# Designing a minibinder against PilT

The target was the twitching motility protein PilT from Bacteroidota, possibly a single domain of it: MKIFVDANILVAVVNREYPLFSYASRVLSLPEFGNYSLYTSPICLAIAFYFAEKKSGRAVAGKKLALIARHIGIAAVDEYVVQRTIRQENVSDFEDGLEYFAAENAGCEIIVTENPGDFHFGKLRVMRAEEMIVYCLDASKIRQK

The starting design was a 67-residue minibinder: DKKDKKDKKEKIDKIFDKMMDFAKEIAAFFKLDADADDDDDDDEIAEEAKEFPEDMKEFAKELIAFL

A model of the two together, with the target as the first chain:
Amino acid sequence: MKIFVDANILVAVVNREYPLFSYASRVLSLPEFGNYSLYTSPICLAIAFYFAEKKSGRAVAGKKLALIARHIGIAAVDEYVVQRTIRQENVSDFEDGLEYFAAENAGCEIIVTENPGDFHFGKLRVMRAEEMIVYCLDASKIRQK
Amino acid sequence: DKKDKKDKKEKIDKIFDKMMDFAKEIAAFFKLDADADDDDDDDEIAEEAKEFPEDMKEFAKELIAFL
């Protein structure tokens, strides 16, 4: 299962923002369980670096982002993604369109974000980090039988 | 059957170890911040650094319990 991780999830991890940090860190650990693959966009990484740099300085932000990037795949933001965003009606923020169509084009089935309303124009499943963790635990229980 | 149980246990142990290795990598963020910002938050960072590995261990156990 491919999961797209929005910038606010990455920021919570790199800046250790509680209470979200607990759930966001669990989401980022899911590939190690083996049933999940994580994706984010170059835009989300740039946002996460910006906030990490403001809090911890450039050197620490770079180390944190390098570690995160080893565990997450990249959903490309290419010409196709841009053109899909331009054509999409009811996109409140152009960036949200870029993230959505990058996630869709990478084959993601779920978007994890603390702002689910940002993706109201799309058909992909959108979950907060806590909801994603509950979903994963429930899926594990069902597979036992 | 003993072989099937052993193979399943080895798979579960590998998954747990991978999740704990990930947790150790994220736990390094606490030390990076403590070393760079040595002022107000050191006691809070130290407490969070103790709690985080246990939180991740509990999550890993919960996921694995149904394998």
């Amino acid at each position: 299962m491919k999961i797209f991780v929005d910038a606010n999830i990455l920021v919570a991890v790199v800046n250790r923002e509680y209470p979200l940090f607990s759930y966001a860190s669990r989401v980022l650990s899911l590939p190690e369980f083996g049933n999940y693959s994580l994706y984010t966009s170059p835009i989300c990484l740039a946002i996460a670096f910006y906030f990490a740099e403001k809090k911890s300085g450039r050197a620490v932000a770079g180390k944190k982002l390098a570690l995160i990037a080893r565990h997450i795949g990249i959903a490309a933001v290419d010409e196709y993604v841009v053109q899909r965003t331009i054509r999409q009606e009811n996109v409140s923020d152009f960036e949200d369109g870029l993230e959505y169509f990058a996630a869709e084009n990478a084959g993601c089935e779920i978007i994890v974000t603390e702002n689910p309303g940002d993706f109201h124009f799309g058909k992909l499943r959108v979950m907060r980090a806590e909801e994603m963790i509950v979903y994963c635990l429930d899926a594990s229980k069902i597979r036992q039988k | 059957d003993k072989k099937d149980k052993k193979d399943k246990k080895e798979k579960i142990d590998k998954i747990f170890d991978k999740m704990m290795d990930f947790a150790k990598e994220i736990a390094a963020f606490f030390k990076l911040d403590a070393d760079a910002d040595d002022d107000d938050d050191d006691d809070e960072i130290a407490e969070e650094a103790k709690e985080f590995p246990e939180d991740m261990k509990e999550f890993a156990k919960e996921l694995i319990a149904f394998l």

The site was mostly helical. Binder helix 1 covered a hydrophobic patch formed by target Val13, Val14, Phe21, Leu67 and Ile68, bordered by the positive Arg16, Lys64 and Arg70. Binder helix 2 and its tail ran past target Ser25, Arg26 and Phe33 to the helix bearing Leu137 and Gln144.

All structures and binding changes described here were computed predictions, not experimental observations. Each mutant was made from the running best, initially the starting design.

## Mutant 1

Versus the running best, Phe29Glu with Glu48Asn and Leu63Phe was predicted to bind far worse. Binder Phe29 had nestled against target Val13, Val14, Lys64, Leu67 and Ile68, so a charge in that largely oily patch was plausibly costly. The mutant could not be placed reliably, however, and the other mutations may have contributed.

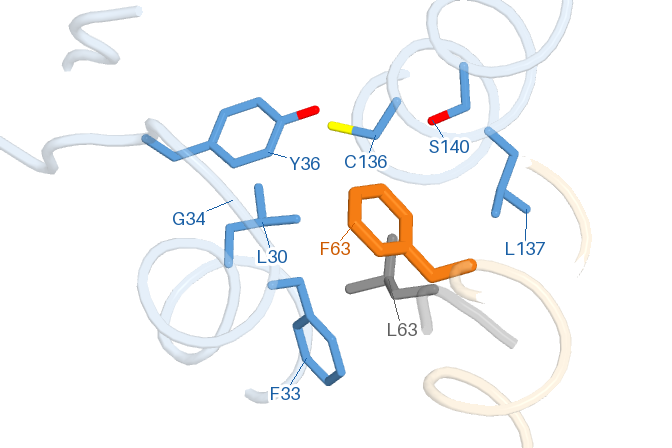
Leu63Phe beside target Phe33, Cys136 and Leu137, with the old side chain gray, the new one orange and target residues blue. Dashes in these pictures mark polar contacts in a single prediction; the description keeps to bonds found in a majority of the models.

## Mutant 2

Regarding the target, the Lys18Val, Glu48Leu and Leu67Met variant was a far worse predicted binder than the running best. Binder Lys18 had touched target Glu32, binder Glu48 had paired with target Arg16, and binder Leu67 had met target Phe33. No dependable complex emerged, but removing complementary charges may have hurt.

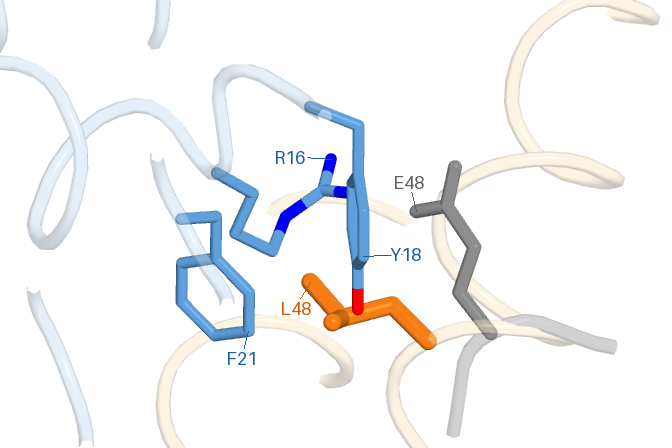
Glu48Leu, overlaid on the earlier pose, near target Arg16, Tyr18 and Phe21.

## Mutant 3

Against the target, the Glu25Gln and Leu67Val form was predicted to perform far worse than the running best. Binder Glu25 had made a salt bridge to target Arg70 and a hydrogen bond to His71. Glutamine can hydrogen-bond but lacks the charge, while valine has less reach toward target Phe33. Either could have mattered, as the new contacts were uncertain.

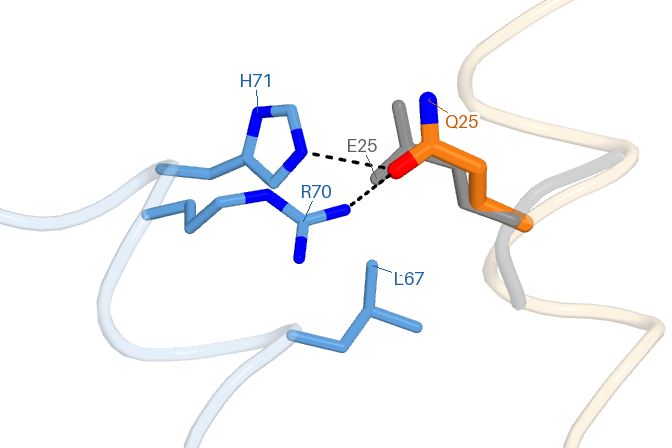
Glu25Gln beside target Leu67, Arg70 and His71.

## Mutant 4

Against the running best, the Phe29Tyr and Asp33Gly variant lost heavily on predicted affinity. Binder Asp33 had formed salt bridges with target Arg16 and Lys64 and a hydrogen bond with Ser56. Glycine has no side chain for these and can loosen a helix, while tyrosine would bring a hydroxyl toward the hydrophobic patch. Without a trustworthy structure, both remained suspects.

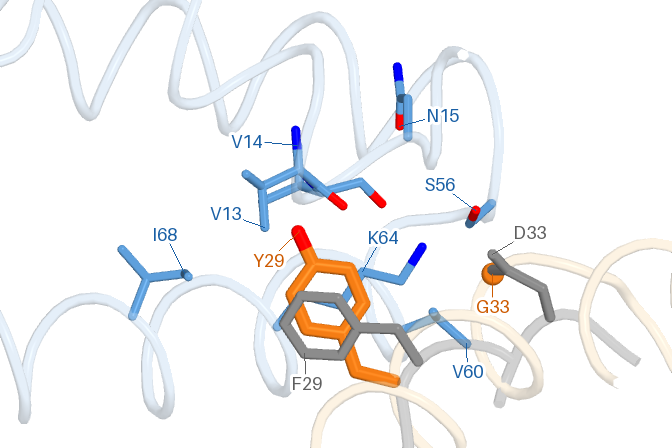
Phe29Tyr and Asp33Gly, overlaid on the earlier pose, near target Val13, Val14, Ser56 and Lys64.

## Mutant 5

Versus the running best, Glu48Asp with Phe66Tyr was predicted to bind about equally well, and was not kept. The shorter binder Asp48 still touched target Tyr18 but lost the Arg16 salt bridge. Binder Tyr66 retained its packing and added a backbone hydrogen bond to target Gln144. Elsewhere, binder Asp40 paired with target Lys55, and binder Met56 left target Ser29. The bridge from position 48 thus seemed dispensable, or its loss was offset.

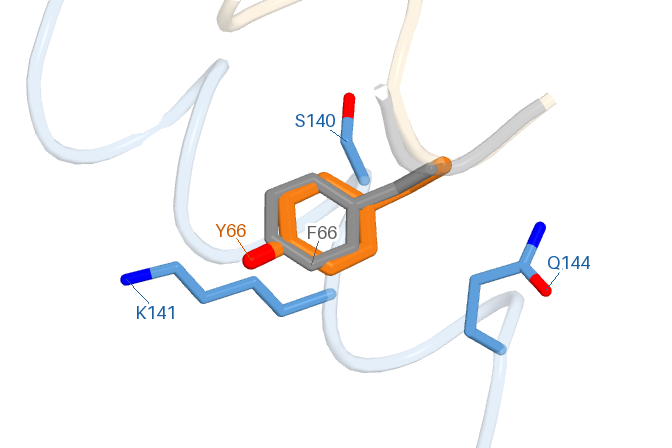
Phe66Tyr beside target Ser140, Lys141 and Gln144.

## Mutant 6

The Phe22Trp and Glu48Trp variant was modelled as a far worse binder than the running best. Binder Phe22 had fitted against target Leu28, Ser29 and His71, where tryptophan may have been too bulky. The other tryptophan replaced an acid facing target Arg16. Where either ring settled was unclear.

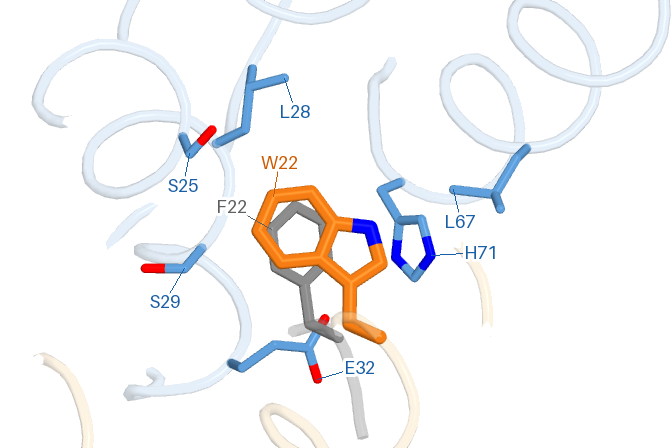
Phe22Trp, overlaid on the earlier pose, near target Leu28, Ser29 and His71.

## Mutant 7

The Phe29Tyr, Phe59Ala and Glu62Tyr form performed far worse than the running best in the predictions, with no well-defined placement. Binder Phe59 had covered target Arg26, Leu30 and Ile133, a surface alanine could hardly span, whereas binder Glu62 had only grazed target Leu137. Tyrosine at binder position 29 again accompanied a loss, though not in isolation.

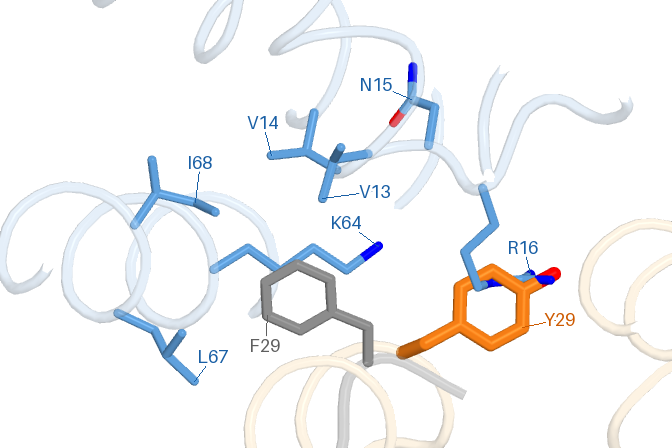
Phe29Tyr, overlaid on the earlier pose, near target Val13, Val14, Leu67 and Ile68.

## Mutant 8

Against the running best, the Asp33Asn, Ile45Val and Ile64Thr variant lost by a wide margin on computed affinity. Both binder isoleucines, in helix 2, had been marginal contacts. The mutant's geometry was unresolved, but neutralizing binder Asp33 beside target Arg16 and Lys64 offered a plausible explanation.

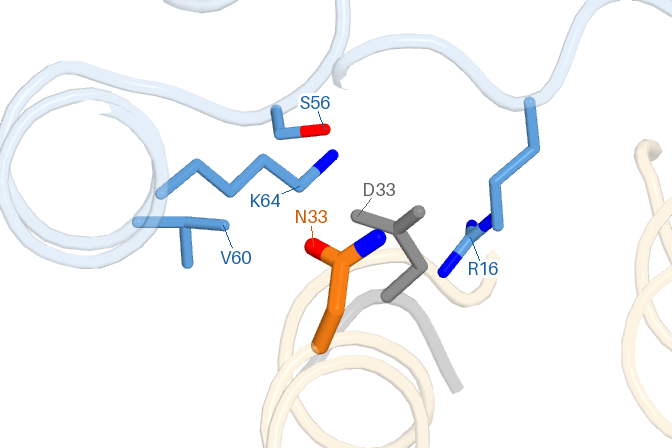
Asp33Asn beside target Arg16, Ser56 and Lys64.

## Mutant 9

Versus the running best, Phe22Ile with Phe66Trp was expected to bind far worse. No convincing arrangement was found. Branched isoleucine may have fitted poorly where a flat ring had met target Leu28 and His71, and tryptophan may have crowded the binder's tail against target Ser140, Lys141 and Gln144.

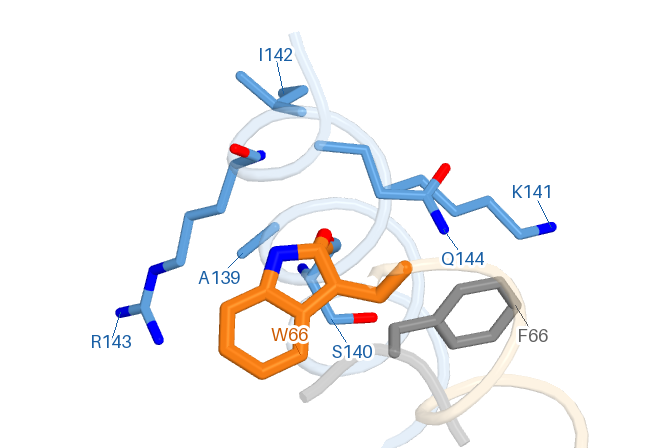
Phe66Trp beside target Ser140, Lys141 and Gln144.

## Mutant 10

Regarding the target, the Glu25Gln and Asp55Ala variant was a much poorer predicted binder than the running best, and its position was uncertain. Binder Asp55 had only brushed target Ser22 and Arg26. This second loss involving Glu25Gln suggested, without proving, that the charge facing target Arg70 mattered.

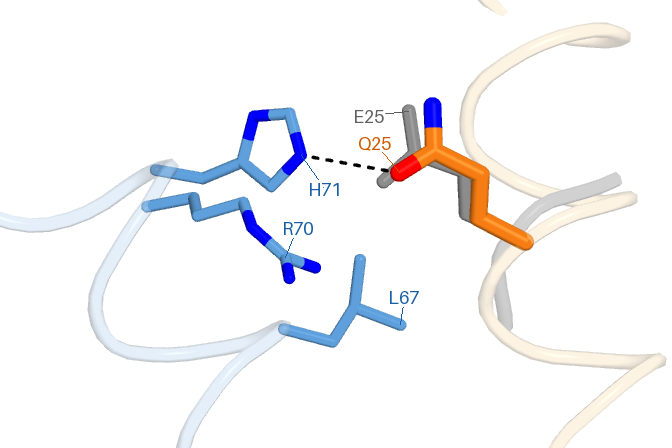
Glu25Gln near target Leu67, Arg70 and His71.

## Mutant 11

Against the target, the Leu32Lys, Met56Gln and Glu62Asp form was predicted to fare far worse than the running best. Binder Leu32 had leaned on target Lys63, which could repel another lysine. Binder Met56 had lain along target Ser25, Arg26 and Ser29, and glutamine costs more to shield from water. No reliable structure was available to check either idea.

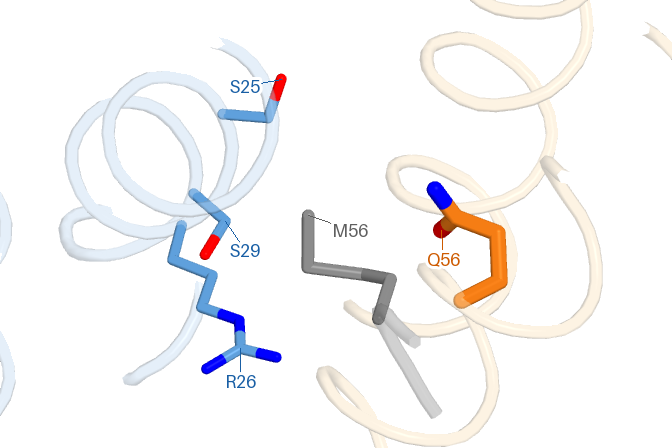
Met56Gln, overlaid on the earlier pose, near target Ser25, Arg26 and Ser29.

## Mutant 12

Against the running best, the Phe22Thr and Phe52Tyr variant lost badly on predicted affinity and had no clear binding mode. Threonine removed the ring that had met target Leu28, while tyrosine added a hydroxyl to the helix 2 ring facing target Phe21 and Ser25. Reduced packing or added polarity could have been responsible.

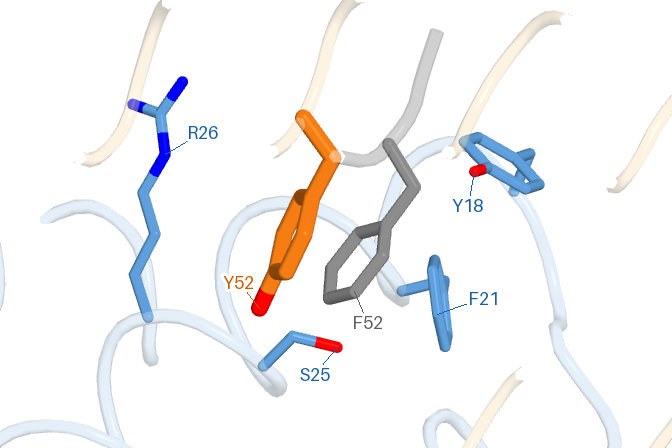
Phe52Tyr, overlaid on the earlier pose, near target Tyr18, Phe21 and Ser25.

## Mutant 13

Versus the running best, Ile26Val with Phe52Met was computed to bind far worse. Both original binder residues had contacted target Phe21, with Ile26 also reaching target Val13. The replacements remained hydrophobic, so size and shape probably mattered here, although the new contacts could not be established.

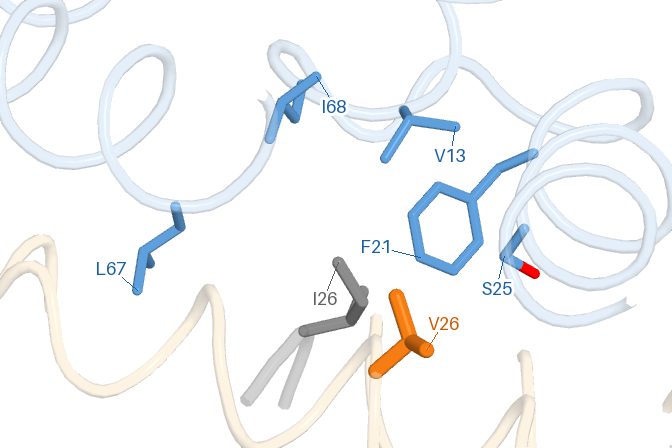
Ile26Val beside target Val13 and Phe21.

## Mutant 14

The Lys18Arg, Asp40Leu and Leu63Met variant was a better predicted binder than the running best, and all three mutations were carried forward. In helix 1, binder Lys18 had merely rested against target Glu32. Arg18, with its longer reach and broad guanidinium group, added a salt bridge and a hydrogen bond to that residue's backbone.

In helix 2, flexible binder Met63 kept the packing on target Phe33, Cys136 and Leu137 and added a backbone hydrogen bond to Ser140. Binder Leu40, in a loop, only skimmed target Arg16. Binder Phe59 and Ala60 gained contact with target Phe33, and binder Met19 shifted from target Glu32 to Ser29, while binder Glu48 and Met56 lost touch with target Tyr18 and Ser29, respectively. No single mutation could be credited.

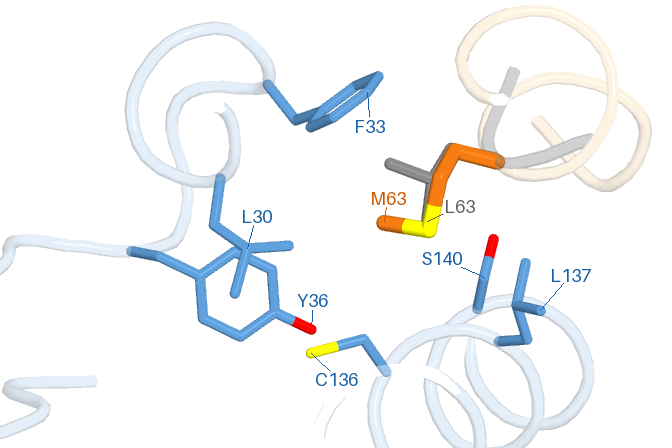
Leu63Met beside target Phe33, Cys136, Leu137 and Ser140.

## Mutant 15

Against the target, the Met56Gln and Phe66Trp form was predicted to perform far worse than the new running best. Binder Met56 had contacted target Ser25 and Arg26, and binder Phe66 had met target Lys141 and Gln144. Both mutations had appeared in earlier losses, but with no credible complex, glutamine's polarity and tryptophan's bulk remained only possible causes.

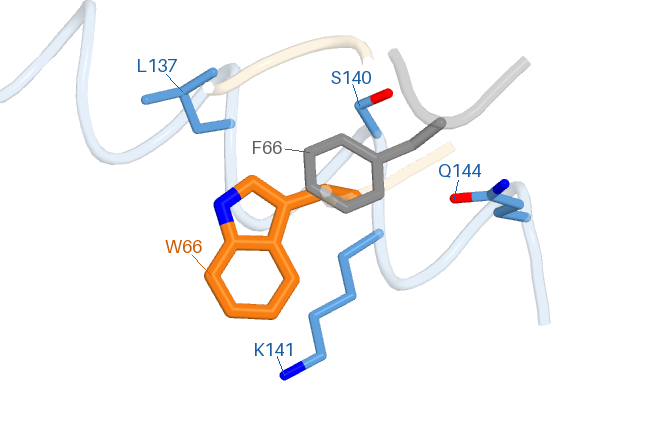
Phe66Trp near target Leu137, Lys141 and Gln144.

## Mutant 16

Against the running best, the Leu32Met and Phe66His variant won on predicted affinity, and both mutations were carried forward. The longer binder Met32 kept contact with target Lys63 and also reached Val60, perhaps extending the hydrophobic packing of helix 1. Binder His66 still lay against target Lys141 and Gln144, polar neighbours that may suit a smaller, polar ring. Backbone hydrogen bonds to target Ser140 and Gln144 disappeared, so the contacts explained the pair's gain only partly.

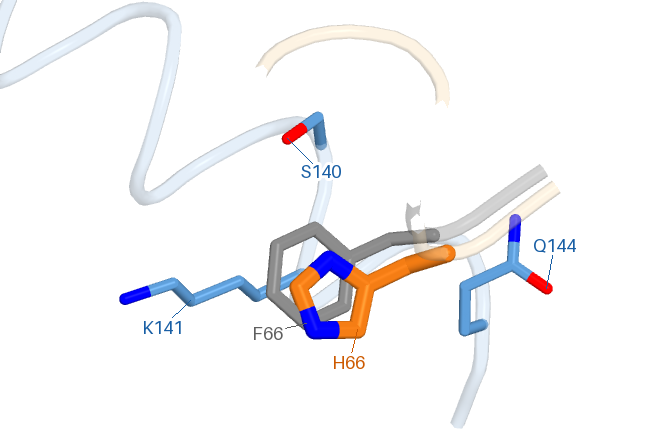
Phe66His beside target Ser140, Lys141 and Gln144.

## Mutant 17

Versus the running best, Arg18Tyr with Asp33Ser was predicted to bind far worse. Binder Arg18 had paired with target Glu32, and binder Asp33 with target Arg16 and Lys64. Neither neutral replacement could form a salt bridge, a likely reason for the loss, though the resulting interface was undefined.

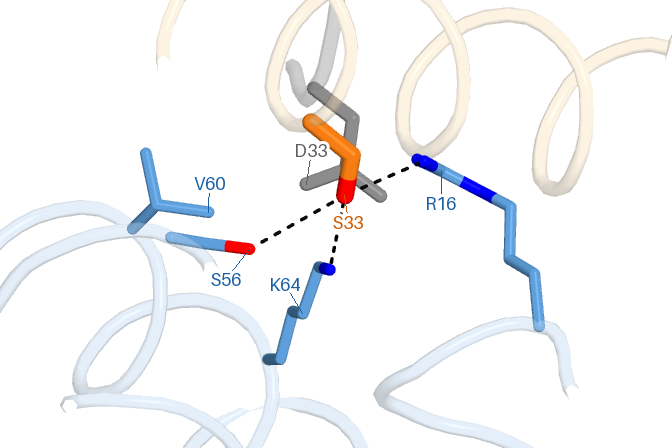
Asp33Ser beside target Arg16, Ser56 and Lys64.

## Mutant 18

The Phe29Ile, Phe30Glu and Phe52Ile variant was modelled as a far worse binder than the running best, without a dependable orientation. Binder Phe29 had covered the patch around target Val13, while binder Phe30 and Phe52 had both touched target Phe21. Losing these rings probably outweighed any attraction between the new glutamate and target Arg16.

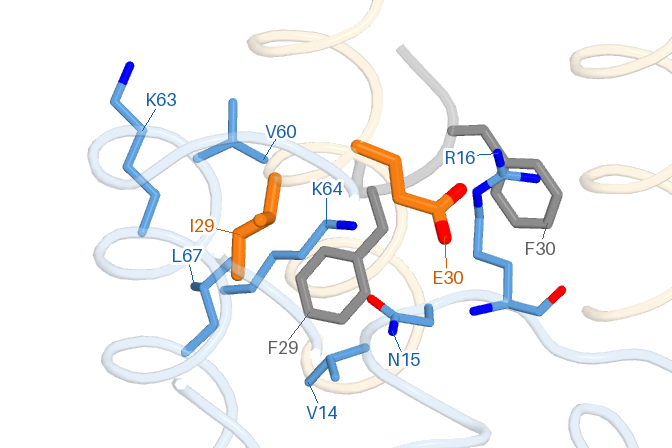
Phe29Ile and Phe30Glu, overlaid on the earlier pose, near target Val14, Arg16, Lys64 and Leu67.

## What this target wants from a binder

The overall best was mutant 16, which carried Lys18Arg, Leu32Met, Asp40Leu, Leu63Met and Phe66His. It was predicted to bind far better than the start, through a confidently modelled interface.

Its sequence was: DKKDKKDKKEKIDKIFDRMMDFAKEIAAFFKMDADADDDLDDDEIAEEAKEFPEDMKEFAKEMIAHL

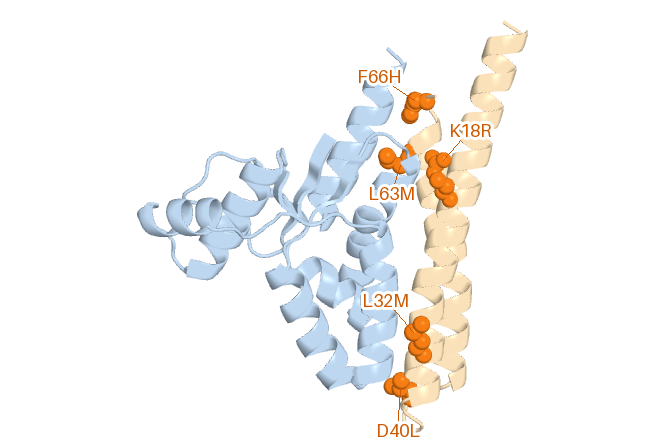
The final complex, with the target pale blue, the binder pale orange and side chains that differ from the start as orange spheres.

The predictions favored a closely fitted hydrophobic face on the binder: Phe22, Ile26, Phe29 and Phe30 in helix 1, and Phe52, Met56, Phe59 and Met63 in helix 2. Around it they favored complementary charges, with binder Arg18 facing target Glu32, binder Glu25 facing target Arg70, and binder Asp33 facing target Arg16 and Lys64. At the binder's edges, methionine at 32 and histidine at 66 were favored together, and either acid appeared acceptable at 48.

The predictions argued against neutralizing those charges, resizing the central hydrophobic residues or making them more polar, and placing lysine at binder position 32 or tryptophan at 66. Because every mutant combined mutations, these preferences remained inferences about individual positions.